Reading a nanobody interface on a halobacterial response regulator

A leucine near the start of a helix is the most distinctive residue of this site, meeting both the framework and CDR3 of a nanobody. The target is a response regulator from Halobacteria, possibly a single domain of it. All structures and outcomes here are computed predictions about the interface, and no experiment supports them.

Target sequence: MADVLIVEDLGLQRAVLRGFLSTTHTVVGEATTEREAVRLARHHAPDVVVMDLNLERGNGVEATAVIKTLDPSIAVVVSTVTVTEAVREQAMEAGADAYLSKPYGKADLLEAIESTLG

Starting nanobody: QLQLVETGGGLVKPGGSLRLSCVVSGFTISNSWLAWVRQAPGKELEWVSSIDVGKGTAYYEDSVKGRFTISTDNAKNTLYLQMSSLKPEDTAVYYCARYGLDGFDLDEYKEHWGQGTQVTVSS

A model of the two together, with the target as the first chain:
């Protein structure tokens, strides 16, 4: 239904996300860094980005802000273990459209994505 | 020290069954999210199944749904994958792993997974 870009630097977690999404959506790209996330978002113009805020090389909050500036129509679903109010506020200020706290299941992810597509 | 050890792989004919086990030490699985993943030669790591152990909710990749069952024995701190109706396409090294945990130390991202157990489905 939607074209999804995955931004996650950990191989296991990226494989799980790919598996969760592939039943309902199209994964158009996978990025492991902030710079790659922005590049692939520009190239693919996805409907949704699933963005891990904690990237070894880069900052998912900054990547979110850049992507939303590039194209506000790209929805960003934030996915992170960090659950402080400060981090949530930073993500929302950067333009995040939904926020998921790890760990979450397939249904949680799909519902969050659907909430951004309406 | 955190450790996950997979066992139960082997050579089996198409249509056969195997039960994989993953014995966990270093953390208690009862409130964890755990996964089975696999990697065939020359292919990317592929998600097979996950379980939210606390809720008992299981998830499966489409090609294994109805054939594989993920489960736990919390008293033994052990994760299982019951595989049936095995196909040559299921041939891979199977790993169990902790899913969705980034850790709180941002400079030391760690995925925790075992050494793997080989499953070969062949005539």
């Amino acid at each position: 239904m939607a074209d999804v870009l995955i931004v996650e630097d950990l191989g296991l977690q990226r494989a799980v996300l790919r598996g969760f999404l592939s039943t309902t959506h199209t994964v158009v790209g996978e990025a492991t860094t902030e710079r790659e996330a922005v590049r692939l978002a520009r190239h693919h113009a996805p409907d949704v980005v699933v963005m891990d805020l904690n990237l070894e090389r880069g900052n998912g909050v900054e990547a979110t802000a850049v992507i939303k500036t590039l194209d506000p129509s790209i929805a960003v679903v934030v996915s992170t273990v960090t659950v402080t109010e400060a981090v949530r506020e930073q993500a929302m200020e950067a333009g995040a459209d939904a926020y998921l706290s790890k760990p979450y299941g397939k249904a949680d992810l799909l519902e969050a994505i659907e909430s951004t597509l309406g | 020290q955190l450790q996950l050890v997979e066992t139960g792989g082997g050579l089996v004919k198409p249509g056969g069954s195997l039960r994989l086990s993953c014995v966990v030490s270093g953390f208690t699985i009862s409130n964890s999210w755990l996964a089975w993943v696999r990697q065939a030669p020359g292919k990317e790591l592929e998600w097979v199944s996950s379980i939210d152990v606390g809720k008992g909710t299981a998830y499966y990749e489409d090609s294994v749904k109805g054939r594989f069952t993920i489960s736990t024995d919390n008293a033994k701190n052990t994760l299982y994958l019951q595989m049936s109706s095995l196909k040559p396409e299921d041939t891979a090294v199977y790993y169990c792993a902790r899913y969705g945990l980034d850790g709180f130390d941002l400079d030391e991202y760690k995925e925790h997974w075992g050494q793997g157990t080989q499953v070969t489905v062949s005539s």

Numbering runs sequentially along each chain and follows no antibody scheme, making that leucine target L12. Each round edits the incumbent, the best binder so far, and edits carry forward only when the variant replaces it.

1. The edits are Y to L at position 99 and E to Y at position 111, both in CDR3. Y99 rests against target V16, while E111 touches target L10, G11 and L12 and hydrogen-bonds to the backbone of G11, L12 and Q13. The pair is expected to hurt greatly. No reliable pose emerges. Losing those hydrogen bonds is a plausible cause, though either edit could contribute.

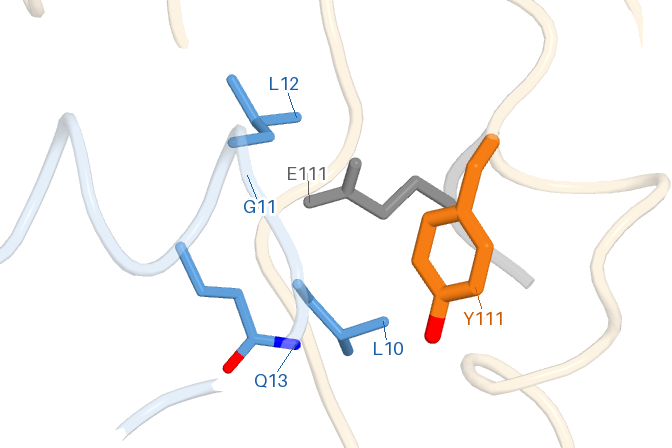
E to Y at position 111, with the old side chain gray, the new one orange and target L10, G11, L12 and Q13 blue. Dashes in these pictures mark polar contacts in a single prediction; some don't hold up in repeat predictions, and the text doesn't count them.

2. CDR3 takes R to D at position 98 and G to D at position 100. R98 only grazes target L12, as G100 does target Q13. The predicted effect is negative, and the binder's placement becomes uncertain. Such light contacts explain little; added negative charge or lost glycine flexibility may disturb the loop.

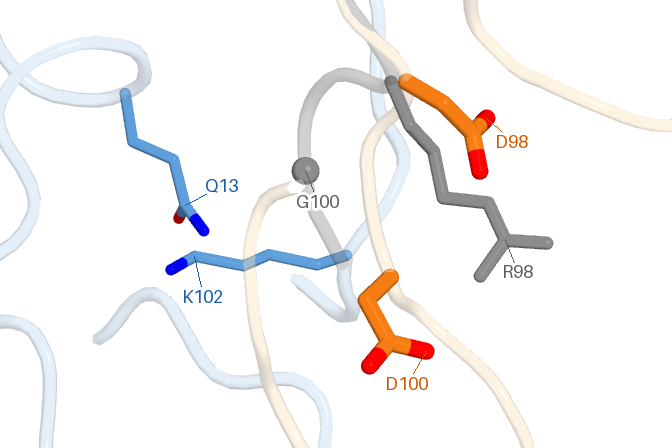
R to D at position 98 and G to D at position 100, overlaid on the earlier pose near target Q13 and K102.

3. E to L at position 111 comes alone, replacing the glutamate that bonds to the backbone of target G11, L12 and Q13. The predicted effect is strongly negative, with no dependable pose. Backbone NH groups in a helix's first turn need outside partners, so the carboxylate probably caps this helix, which a leucine side chain cannot do.

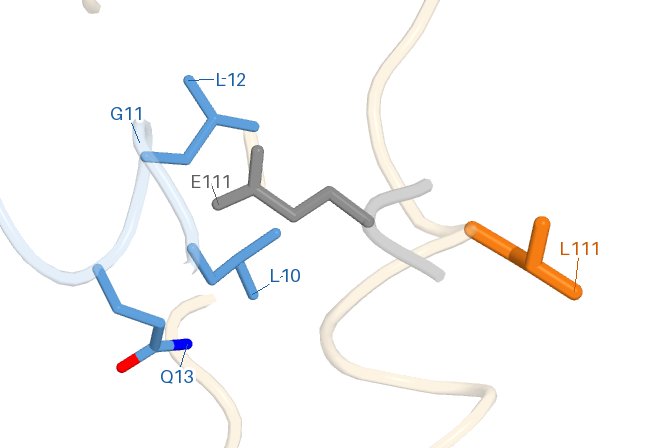
E to L at position 111, beside target L10, G11, L12 and Q13.

4. Y to K at position 99 replaces the ring lying against target V16. This is expected to hurt badly. The variant cannot be placed with confidence, perhaps because a charged, flexible chain is a poor partner for a nonpolar helix face.

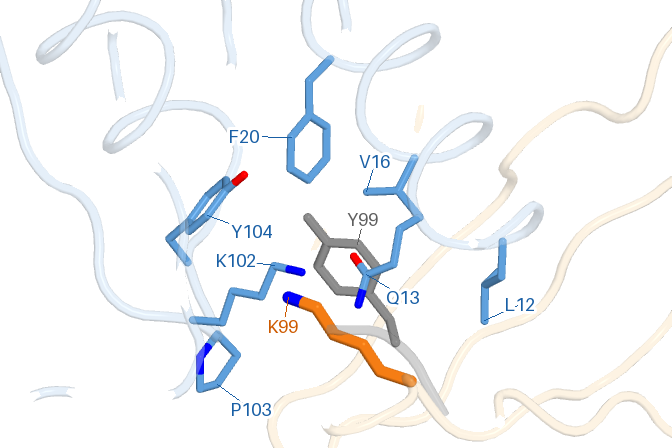
Y to K at position 99, with target residues including L12, V16 and F20.

5. This round combines R to N at position 98 with Y to F at position 99. R98 brushes target L12, and Y99 contacts target V16. Together they are expected to hurt, and the pose is unresolved. Phenylalanine keeps the ring, so the missing hydroxyl, the missing arginine or both may be responsible.

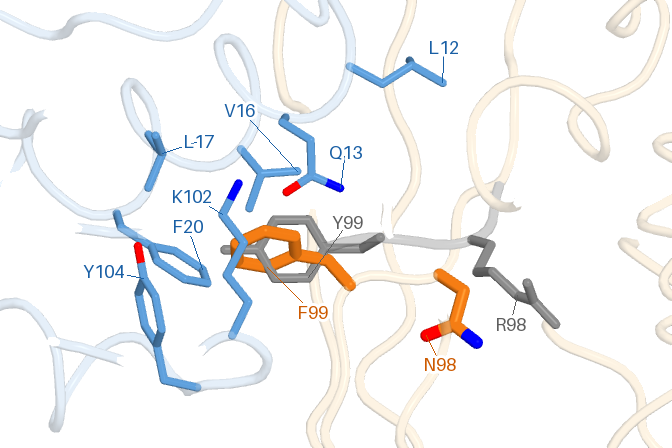
R to N at position 98 and Y to F at position 99, near target L12, Q13 and V16.

6. The CDR3 edits are D to Y at position 102 and Y to A at position 109. D102 has no consistent partner on the target, whereas Y109 leans on target L10. A negative effect is predicted. There is no trustworthy pose to inspect, but alanine probably gives up packing that the ring supplies.

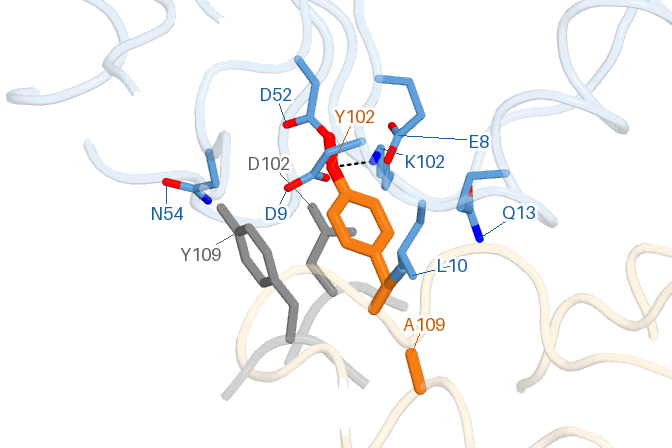
D to Y at position 102 and Y to A at position 109, with target residues including D9, L10 and Q13.

7. D to Y at position 102 now accompanies Y to E at position 109. Of the old residues, again only Y109 has a steady contact, with target L10. This pair is also expected to hurt, and its placement is unclear. Both this round and the last remove one tyrosine and add another, so neither edit can be blamed alone.

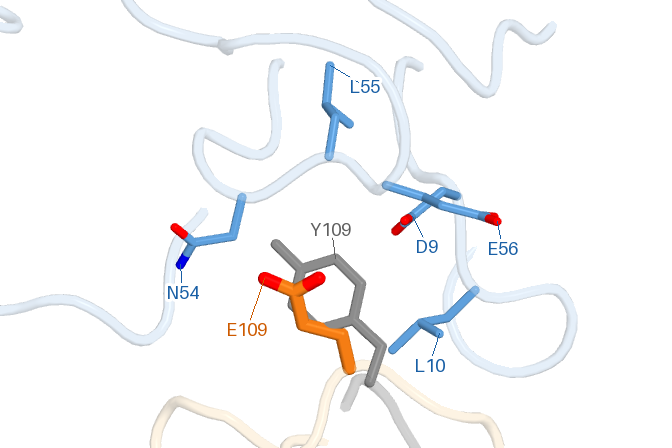
Y to E at position 109, near target D9, L10, N54, L55 and E56.

8. The edits are Y to W at position 59 in CDR2 and D to N at position 105 in CDR3. Y59 lies against target G105 and K106, while binder D105 makes no lasting contact. The predicted effect is positive, and the variant becomes the incumbent. W59 touches target F20 and G105, and binder N105 still has no steady partner. Elsewhere, E111 loses its packing on target L12 and its bonds to G11 and L12. The larger ring may help by reaching the nonpolar F20, though removing a negative charge could also matter.

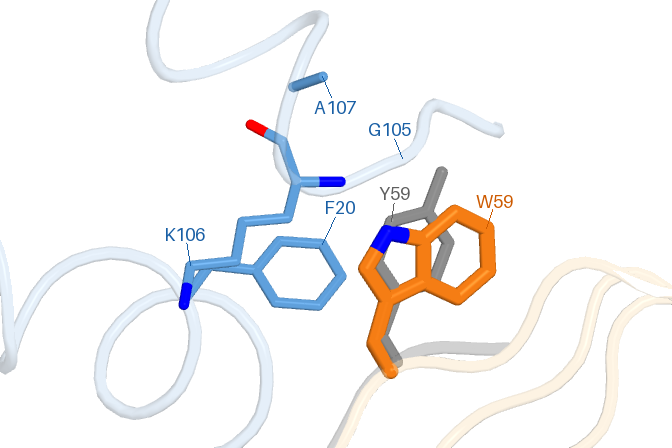
Y to W at position 59, beside target F20, G105, K106 and A107.

9. G to Y at position 103 changes a CDR3 glycine that just skims target V81. The edit is expected to help and joins the incumbent. Y103 itself makes no steady contact, but the pose shifts: binder L101 gains target P103, Y109 gains target V81, and E111 regains its bond to target G11. The benefit seems indirect, perhaps because replacing glycine restricts the loop to a more suitable shape.

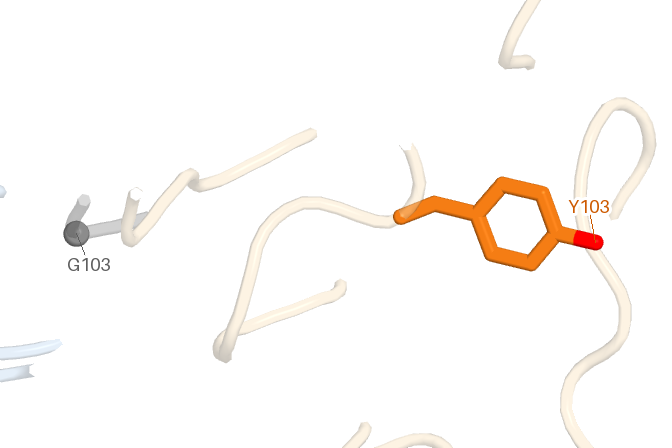
G to Y at position 103, with the earlier binder laid onto the variant's pose and no target residue close enough to draw.

10. W to Y at position 59 is paired with D to S at position 107 in CDR3. W59 contacts target F20 and G105, and D107 lightly touches target V81. A large negative effect is predicted, without a credible pose. This fits a preference for tryptophan at 59, but a second edit again clouds the comparison.

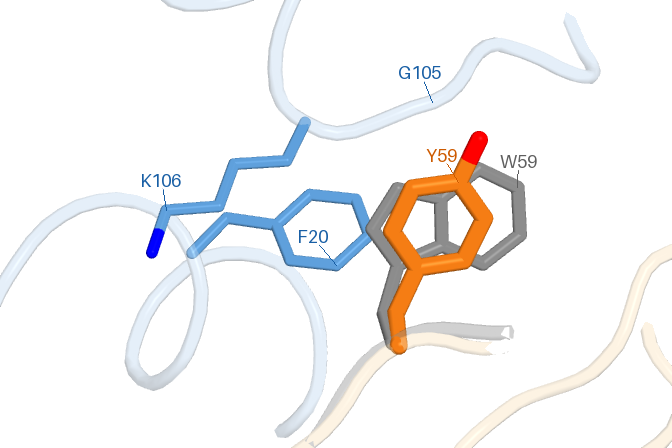
W to Y at position 59, overlaid on the earlier pose beside target F20, G105 and K106.

11. The edits are Y to R at position 99 and E to K at position 111. In the incumbent, Y99 sits against target L12 and V16, while E111 touches target L10 and L12 and bonds to the backbone of G11, L12 and Q13. The combination is expected to hurt severely, and no clear pose results. Lysine probably suits the positive end of the helix poorly, and arginine would bring charge to a nonpolar patch.

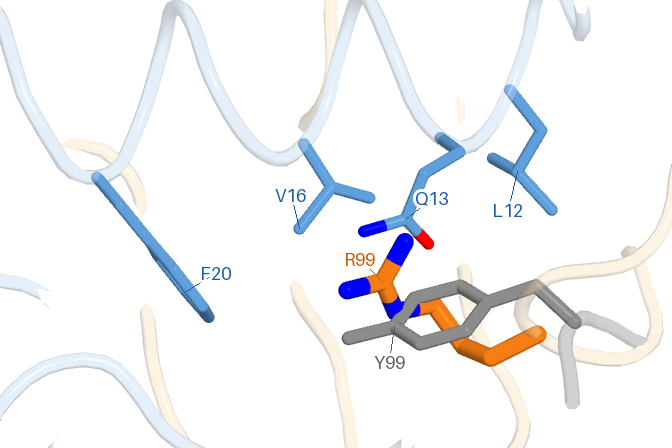
Y to R at position 99, overlaid on the earlier pose with target L12, Q13, V16 and F20.

12. Y to W at position 99 comes with E to L at position 111. Y99 contacts target L12 and V16, and E111 bonds to the start of that helix. The predicted effect is strongly negative. In a shifted pose, W99 touches target Q13, V16, L17, P103 and Y104 and bonds to the Y104 backbone, and binder F104 reaches target N54. However, L111 holds no steady contact, and binder E44, W47 and W59 lose packing on target R18, A15 and F20, respectively. The new contacts apparently cannot repay the lost helix cap and packing.

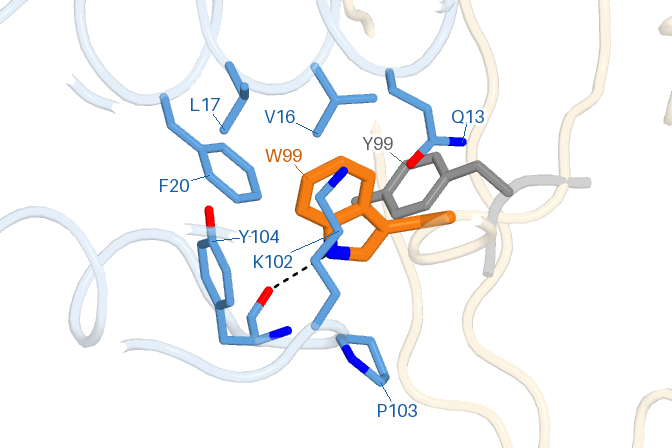
Y to W at position 99, among target residues including Q13, V16, L17, P103 and Y104.

13. Y replaces a CDR3 leucine that rests on target V81 and P103: the edit is L to Y at position 101. It is expected to hurt greatly. Y101 only brushes target L10, Q13 and V81, and the pose moves. Y99 gains target Q13, but Y109 loses target V81, and E111 loses target L10 and its bond to G11. The ring is probably too bulky for the space leucine fills.

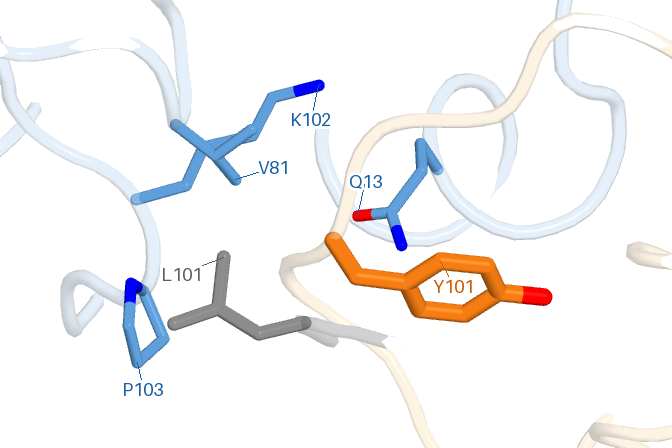
L to Y at position 101, near target Q13, V81, K102 and P103.

14. The edits are S to R at position 50 in CDR2 and D to E at position 107. S50 has only a marginal contact with target V16, as does D107 with target V81. The predicted effect is large and negative, leaving the placement in doubt. Arginine may crowd the nonpolar helix face, although its effect is not isolated.

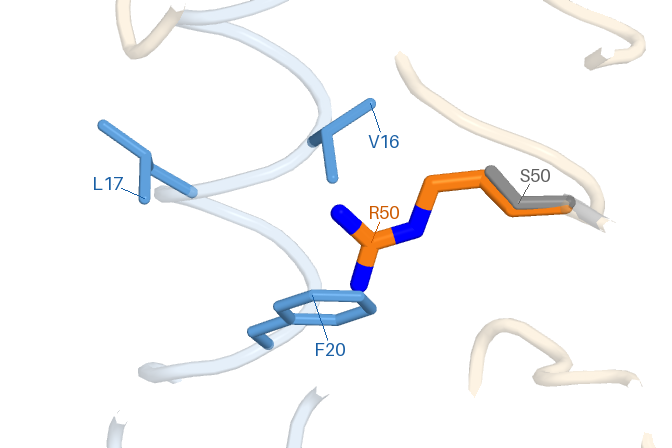
S to R at position 50, overlaid on the earlier pose near target V16, L17 and F20.

15. This round makes Y to F at position 99 and L to F at position 101. Y99 meets target L12 and V16, and L101 meets target V81 and P103. The pair is expected to hurt badly. F99 contacts target Q13 and V16, while F101 merely grazes Q13 and V81. Binder E44, W59 and D62 lose packing on target R18, F20 and T23, respectively. A ring at 101 is a likely cause, given round 13, but the missing hydroxyl may contribute.

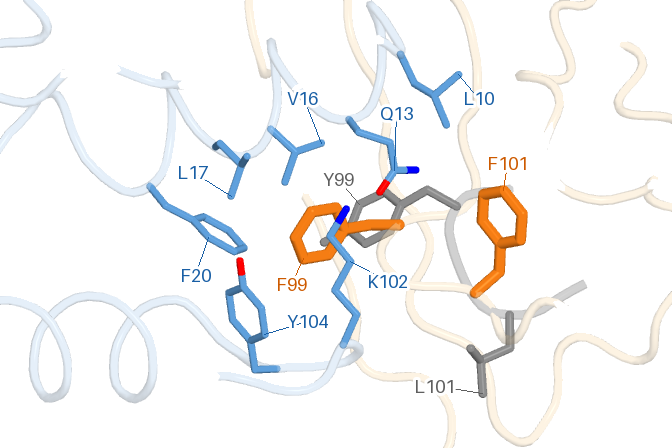
Y to F at position 99 and L to F at position 101, with target residues including L10, Q13 and V16.

16. Y to V at position 99 accompanies Y to N at position 109. Y99 lies against target L12 and V16, while Y109 hydrogen-bonds to target Q13 and touches Q13, V81 and K102. A strongly negative effect is predicted, with no reliable pose. The shorter side chains probably cannot span the surfaces that the rings cover.

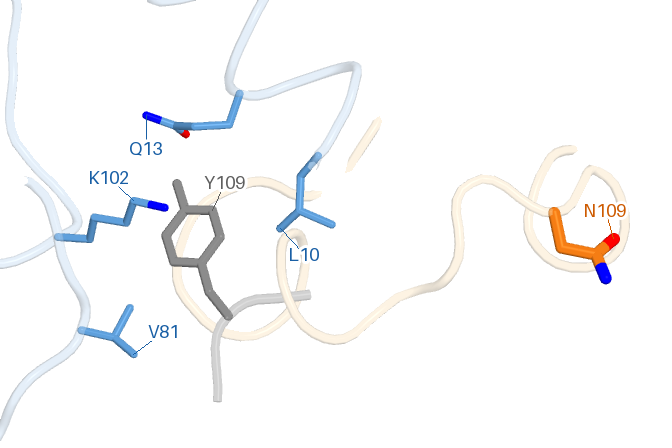
Y to N at position 109, overlaid on the earlier pose with target L10, Q13, V81 and K102.

The best design overall is the incumbent from round 9, carrying Y to W at position 59, G to Y at position 103 and D to N at position 105. Relative to the start, these edits are expected to help greatly, and the modelled interface has moderate confidence.

Final nanobody: QLQLVETGGGLVKPGGSLRLSCVVSGFTISNSWLAWVRQAPGKELEWVSSIDVGKGTAWYEDSVKGRFTISTDNAKNTLYLQMSSLKPEDTAVYYCARYGLDYFNLDEYKEHWGQGTQVTVSS

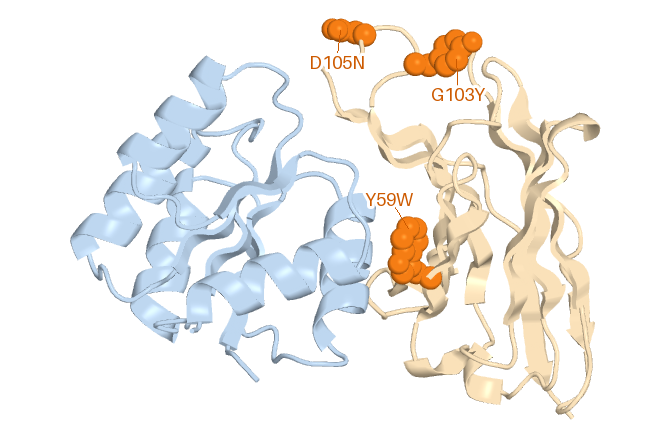
The whole final complex, with the target pale blue, the binder pale orange and side chains that differ from the start as orange spheres.

The predictions favor a glutamate at binder position 111 to cap the target helix, and tyrosine at 99 against target L12 and V16. They favor leucine at 101 against target V81 and P103, and tyrosine over glycine at 103, apparently for loop shape. Tryptophan at 59 and tyrosine at 109 also look preferable, though that evidence comes from paired edits.

Unedited binder residues carry the rest of the modelled interface. W33 covers target P103 to G105, L45 and W47 lie along the helix, A97 and W113 meet target L12, D62 touches target T23, and E44 forms a salt bridge with target R18. The predictions argue against removing the carboxylate at 111, placing positive charge beside target V16, or putting an aromatic ring at 101.